Improving a nanobody against a CGCGG family RiPP protein

The target is a CGCGG family rSAM-modified RiPP protein from Bacillales.

Target sequence: MEKNWSVSLEEDNYINNIELLVNDALTAVSQTAKGFYVNIVTPAKLGNPDDYLTDVLQLHFGNKVDAQFIDQCGCGGYVLRVWKSK

Starting nanobody (VHH), numbered sequentially along the chain: QVQLVESGGGLVQPGGSLRLSCAASGRDFERYAVNWVRQPPGKGLEWVSGILGITLEPTYADSVEGRFTIIRDNDKKMVYLQMTSLKTEDTAVYYCAKGFDVLYILRHGYEGQGTQVTVSS

Predicted starting complex, target first:
């Protein structure tokens, strides 16, 4: 994606399979071009993605990414903005 | 639910090569990142390498980059770790694990058989 974009990972199957959510988030970040970000919207029931997602992104991408919790949307989902720095 | 089974370990001399296999079963394998983690004798677990399911993007720990290659075959539900230029410090039990589990495993340990790699003269 050579633009800023968003992906919603709020389907019920993510609540029952957090590993799938993590893997789909890794995919979205991998598809994001350098200098752009992806907003990852995570299920409300899993709580703040900084508690379970940010460190996994940091492990896989190292200093190429910068993740920041930015908002809770009106739907109740949590938004993690992930910049592809390099 | 994806289940992973390691194999291919053995005894090799320094400078040698070895290929580890990680066989998967279950649905949606192609969506899961797969990682190699190892435990050297008397030491804690360390992350070695990972590969994403859809984009096939590989990553490596600094200590193995340039010597190890992670390879993924989604059609056969296999992940491989091709190890070359092996050193005695690569001696460890090697495990393959799904992406999310890696941080938990690094902190709390892995329960499973793994595959033993021994690099010795």
């Amino acid at each position: 994606m050579e633009k800023n974009w968003s992906v919603s990972l709020e389907e019920d199957n993510y609540i029952n399979n957090i590993e799938l959510l993590v893997n789909d988030a890794l995919t979205a970040v991998s598809q994001t071009a350098k200098g752009f970000y992806v907003n990852i919207v995570t299920p409300a029931k899993l709580g703040n993605p900084d508690d379970y997602l940010t460190d996994v992104l940091q492990l896989h991408f190292g200093n190429k990414v910068d993740a920041q919790f930015i908002d809770q949307c009106g739907c109740g989902g949590y938004v993690l903005r992930v910049w592809k720095s390099k | 639910q994806v289940q992973l089974v390691e194999s291919g370990g053995g005894l090799v001399q320094p400078g040698g090569s070895l290929r580890l296999s990680c066989a998967a079963s279950g649905r949606d394998f192609e969506r899961y990142a797969v990682n190699w983690v190892r435990q050297p004798p008397g030491k804690g677990l360390e992350w070695v390498s990972g590969i994403l399911g859809i984009t096939l993007e590989p990553t490596y720990a600094d200590s193995v980059e340039g010597r190890f290659t992670i390879i993924r075959d989604n059609d056969k539900k296999m992940v491989y770790l091709q190890m070359t230029s092996l050193k005695t410090e690569d001696t460890a039990v090697y495990y393959c694990a799904k992406g999310f589990d890696v941080l938990y495993i690094l902190r709390h340990g892995y329960e499973g058989q793994g595959t033993q790699v021994t690099v010795s003269s």

All structures and outcomes here are computed rather than measured, so read every effect on binding as a prediction.

What happens when the starting nanobody receives A33D and N35L?

Result: The predicted effect is strongly negative, and the starting design remains the current lead. Binder A33 makes a backbone hydrogen bond to target N23, while binder N35 has no consistent partner. The mutant cannot be placed reliably on the target. Burying a charge at position 33 may be costly, but either substitution could be responsible.

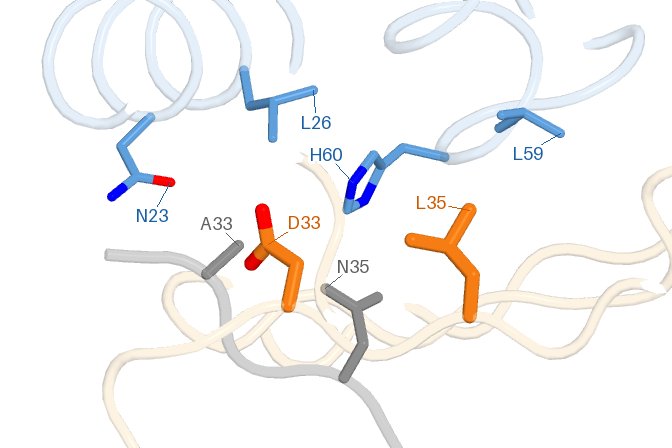
A33D and N35L near target N23, L26, L59 and H60, with old side chains in gray, new ones in orange and target residues in blue. Here and below, any dashes link polar atoms that lie close in one sampled model; the description keeps to bonds found in a majority of the models.

How does the nanobody fare with R31S and A33I?

Result: The modelled interaction gets much weaker, so neither substitution is kept. Binder R31 lies against target L20 and forms a salt bridge with target D24, which serine cannot do. Isoleucine might also crowd the backbone bond from position 33 to target N23. Both explanations are inferences, since the mutant's binding geometry is uncertain.

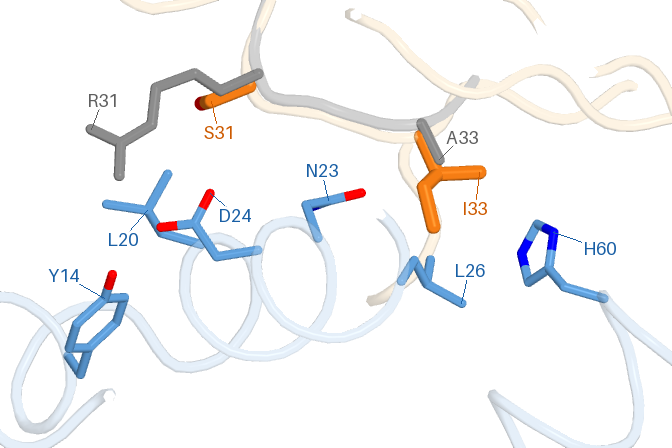
A33I and R31S, overlaid on the earlier design's pose, near target L20, N23, D24 and L26.

What do F100L and D101E do together?

Result: They are expected to enhance affinity, and this mutant becomes the current lead. Binder L100 keeps phenylalanine's contacts with target I18 and V22. Previously, binder D101 held a negative charge close to the negative target E19. Now binder G99, L100 and E101 all make backbone hydrogen bonds to E19, although its salt bridge with binder K98 is lost. Binder N35 also gains a hydrogen bond to target H60. The loop seems to cradle E19 better, but neither substitution can be credited alone.

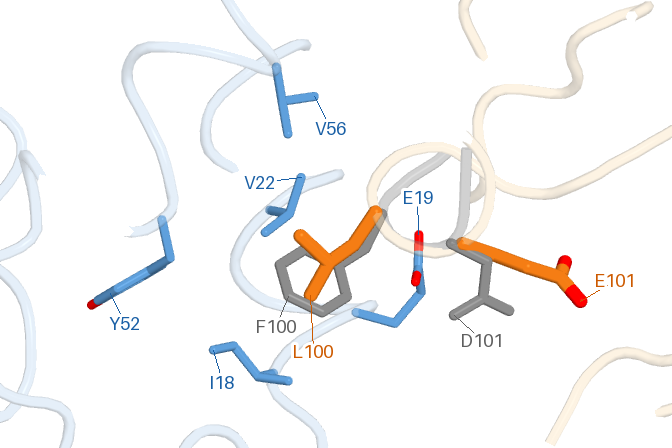
F100L and D101E beside target I18, E19 and V22.

What is the effect of T59N?

Result: The predicted effect is about neutral, and binder T59 stays. Threonine only grazes target H60, whereas asparagine rests against it and hydrogen bonds to its backbone. An added hydrogen bond need not pay, perhaps because polar groups must give up water to form it.

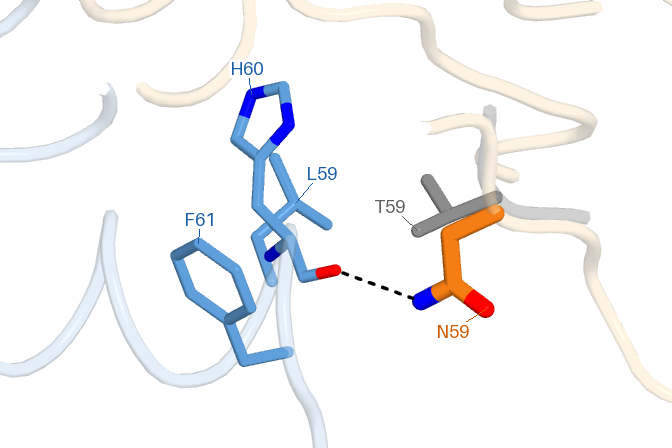
T59N beside target L59, H60 and F61.

What follows from Y32N with L103R?

Result: This mutant is far inferior by the score and is dropped. In the current lead, binder Y32 hydrogen bonds to target N17 and covers target E19, L20 and N23, while binder L103 sits against target D55 and V56. No dependable arrangement emerges for the mutant. Losing a broad ring and putting a charge in place of leucine could each undermine the packing.

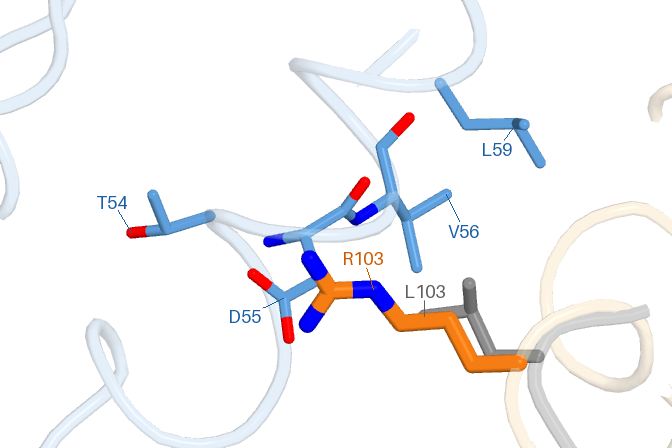
L103R, overlaid on the earlier design's pose, near target T54, D55, V56 and L59.

How does the interface respond to A33L and L100Y?

Result: The modelled interaction gets weaker, leaving the current lead unchanged. Binder L33 keeps the backbone bond to target N23 and reaches target L26 and H60. Binder Y100 reaches target Y52 and V56 but leaves target I18. Meanwhile, the hydrogen bonds from binder Y32 to target N17 and from binder N35 to target H60 disappear. The two larger side chains may gain their contacts at their neighbours' expense.

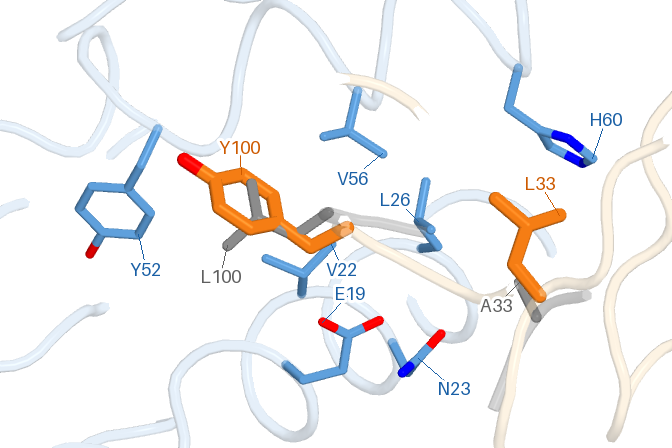
L100Y and A33L among target E19, V22, N23, L26, Y52, V56 and H60.

What comes of E57D with E101N?

Result: The pair is expected to reduce affinity sharply and is not kept. Binder E57 hydrogen bonds to target S30, and the backbone of binder E101 bonds to target E19. Both replacements are shorter and might disturb these links, but the mutant's position is too uncertain to tell.

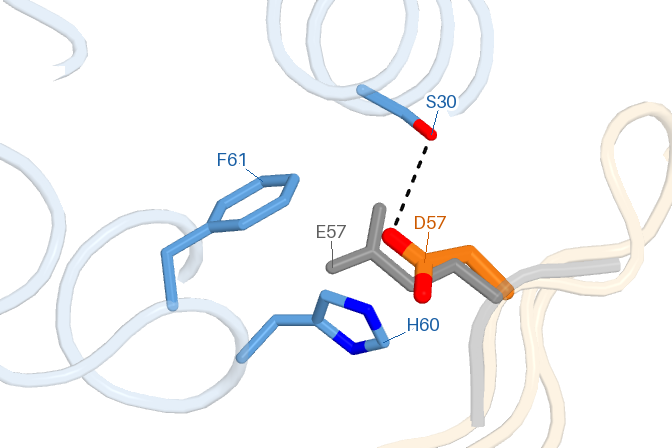
E57D near target S30, H60 and F61.

What if L100Y is paired with I51V?

Result: The predicted effect is negative, and the pair is set aside. Binder position 51 has no lasting contact with the target as either residue. Binder Y100 retains leucine's contacts and adds packing against target E19 and Y52, while binder L52 loses touch with target F61. These contacts do not clearly explain the decline.

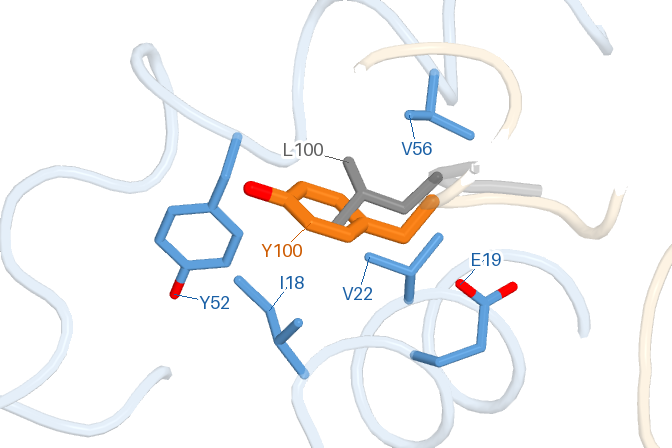
L100Y among target I18, E19, V22 and Y52.

What if L100Y is paired with Y104I?

Result: This mutant is superior by the score and becomes the current lead. Binder Y100 keeps the contacts with target I18 and V22 and the backbone bond to target E19, which it now also leans on. Position 104 has no regular partner before or after, yet nearby binder L103 gains target Y52 and binder L106 gains target L59. The loop may settle more snugly. Since L100Y also appears in two losing pairs, its value probably depends on its company.

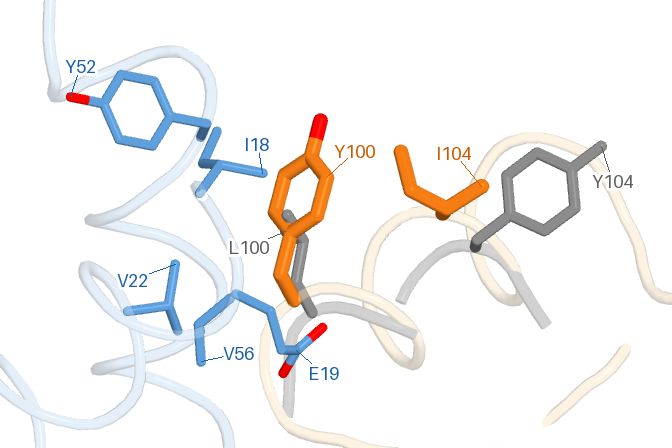
L100Y and Y104I with target I18, E19, V22, Y52 and V56.

What does A33L do on its own?

Result: The modelled interaction gets stronger, and L33 joins the current lead. Like alanine, leucine bonds through its backbone to target N23, but it also presses against N23 and target H60. Binder R31 recovers target L20 and adds a backbone bond to N23, and binder Y32 regains its bond to target N17, although some neighbouring packing is lost. Leucine plausibly fills space that alanine leaves empty. The earlier losing mutant with L33 and Y100 differs from this one only at position 104, so I104 helps in this setting without a steady contact of its own.

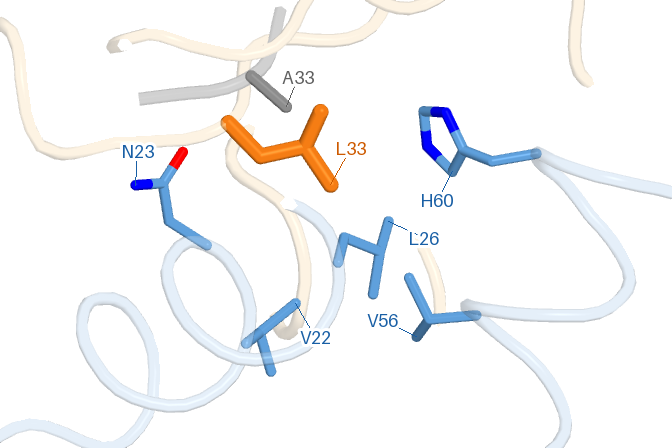
A33L among target V22, N23, L26, V56 and H60.

How do Y32G and L33V play out?

Result: The predicted effect is negative, so Y32 and L33 remain. Glycine merely brushes target N23, giving up tyrosine's bond to target N17 and its cover over target E19 and L20. Valine keeps the backbone bond but touches target L26 in place of N23 and H60. Either loss of bulk could account for the decline.

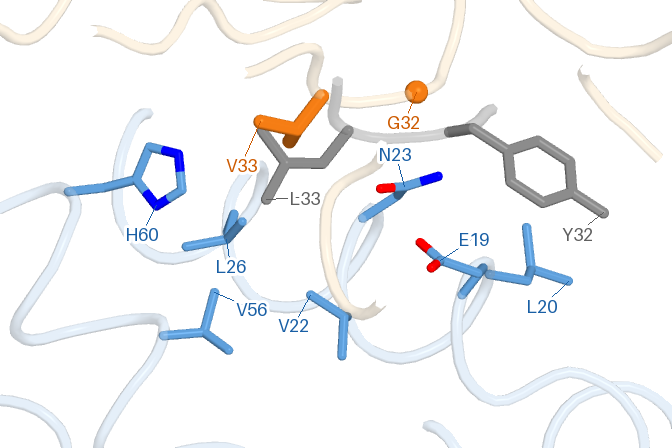
L33V and Y32G near target E19, L20, N23, L26 and H60.

What about L33H?

Result: It is expected to reduce affinity, and leucine stays. Histidine also preserves the backbone bond while trading packing against target N23 and H60 for target L26. Binder N35 and W47 lose their contacts with H60 too. A flat, polar ring may fit this spot less well than leucine does.

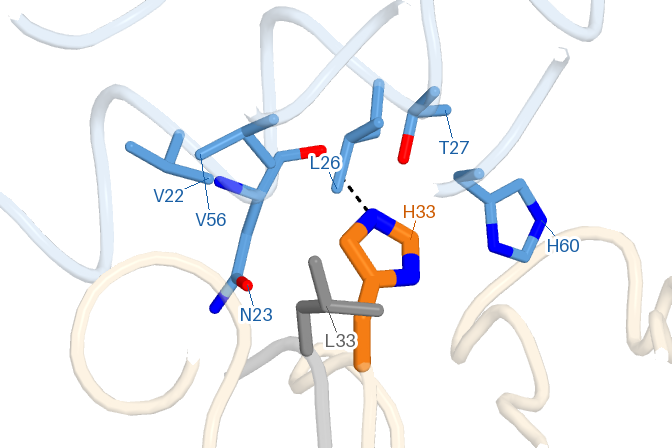
L33H among target N23, L26, T27 and H60.

Where do L33A and Y100F take the design?

Result: The mutant is inferior by the score and is discarded. Binder A33 retains only the backbone bond to target N23. Binder F100 lies against target I18, E19 and V22 but lacks tyrosine's contact with target Y52. Undoing the favorable A33L may be enough to explain the drop, so the worth of tyrosine's hydroxyl remains open.

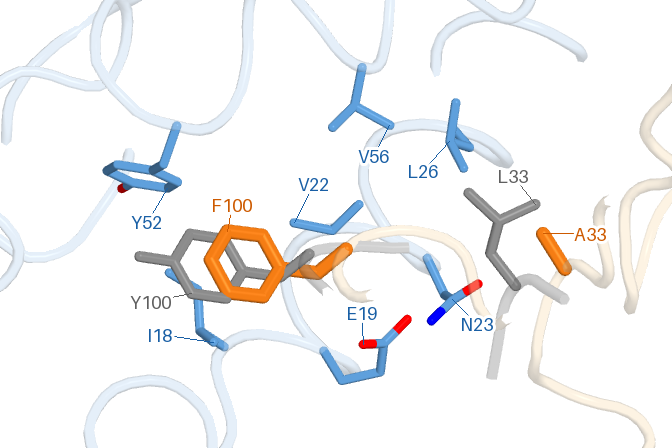
Y100F and L33A with target I18, E19, V22, N23 and Y52.

What happens with L52T and E57Q?

Result: The modelled interaction gets weaker, and the current lead stands. Binder L52 rests on target L26, which the smaller threonine only skims. Binder Q57 still touches target S30 but lacks glutamate's hydrogen bond. New contacts from binder T55 to target T27 apparently do not compensate.

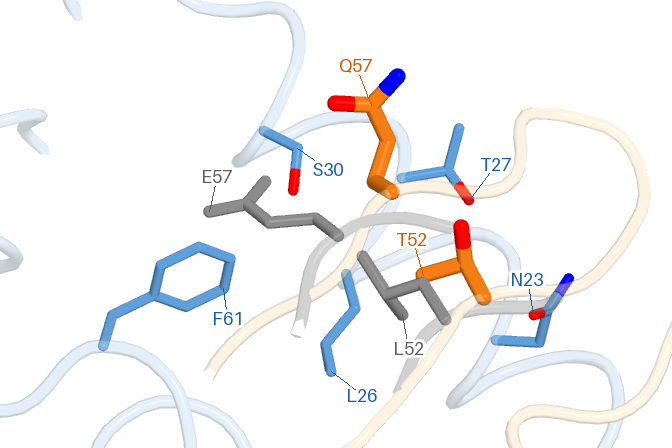
L52T and E57Q near target N23, L26, T27 and S30.

How does the nanobody respond to I54G?

Result: The predicted effect is positive, and G54 enters the current lead. Isoleucine and glycine alike make only glancing contact with target N23, so the contacts do not explain the gain. Glycine might let the loop turn with less strain.

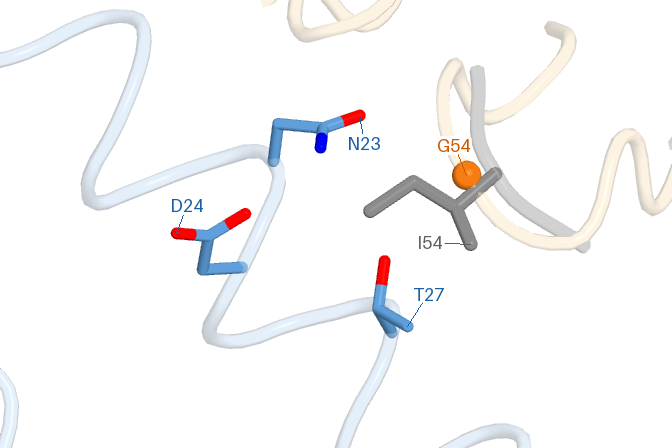
I54G beside target N23, D24 and T27.

What do E57D and Y100L bring?

Result: This mutant is far inferior by the score, and neither substitution is adopted. Binder D57 keeps the bond to target S30, and binder L100 adds target V22 and V56 to tyrosine's contacts. However, binder L33, N35 and W47 all lose their hold on target H60, which may be the real cost. Both mutants carrying E57D fare very badly, hinting that aspartate is too short here, though it is never tested alone.

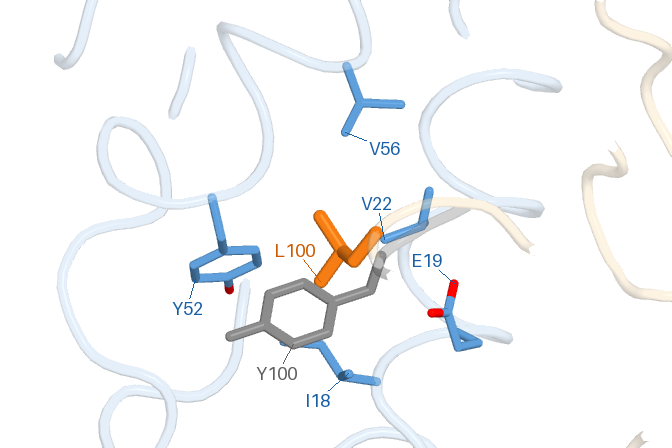
Y100L among target I18, E19, V22, Y52 and V56.

What follows from R31H with N35K?

Result: They are expected to reduce affinity greatly and are left out. Binder H31 keeps the backbone bond to target N23 but loses arginine's salt bridge with target D24 and its packing against target L20. Binder K35 still bonds to target H60, though binder W47 loses contact with it. The missing salt bridge and a long, charged side chain beside H60 are both plausible causes.

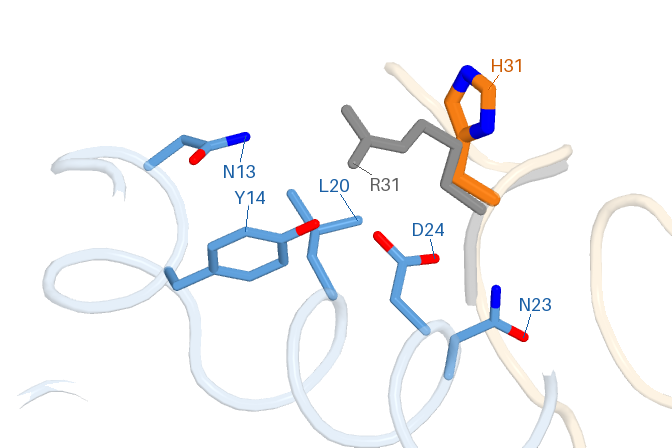
R31H near target Y14, L20, N23 and D24.

The best design overall is the I54G mutant, which is far superior to the start by the score and has a confidently predicted interface. Relative to the start, it carries A33L, I54G, F100Y, D101E and Y104I.

Final sequence: QVQLVESGGGLVQPGGSLRLSCAASGRDFERYLVNWVRQPPGKGLEWVSGILGGTLEPTYADSVEGRFTIIRDNDKKMVYLQMTSLKTEDTAVYYCAKGYEVLIILRHGYEGQGTQVTVSS

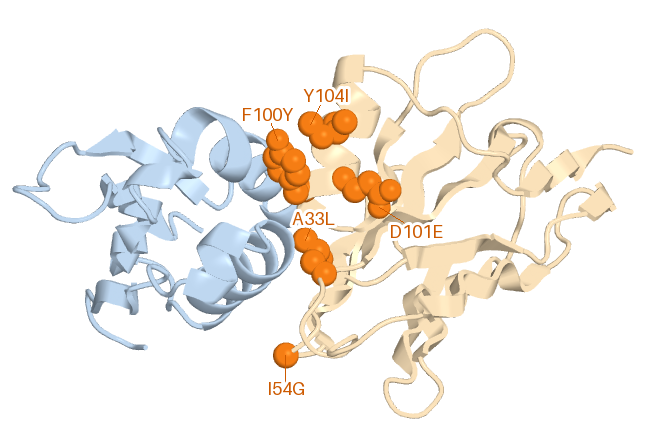
The whole final complex, with the target in pale blue, the binder in pale orange and the side chains that differ from the start as orange spheres.

On this largely helical site, the predictions favor a binder that offers backbone hydrogen bonds to target E19 and N23 and surrounds target H60. Binder positions 99 to 101 hold E19, with tyrosine at 100 against target I18 and Y52 and glutamate at 101 in the best combination. Leucine at binder 33 spans N23 and H60, while binder N35, W47 and T59 complete the grip on H60. Alongside, the predictions favor a long positive side chain at binder 31 for target D24, a tyrosine at 32 for target N17 and L20, and a glutamate at 57 for target S30. Leucines at binder 52, 103 and 106 cover target L26, V56 and L59, respectively. Glycine at 54 and isoleucine at 104 are favored despite little direct contact.

The predictions disfavor histidine at binder 33. They also disfavor mutants with charged or beta-branched residues there, smaller side chains at 31, 32, 52 or 57, or positive charges at 35 or 103, although that evidence comes from paired substitutions. Extra contacts alone do not assure a predicted gain, especially when they come at the expense of those around target H60.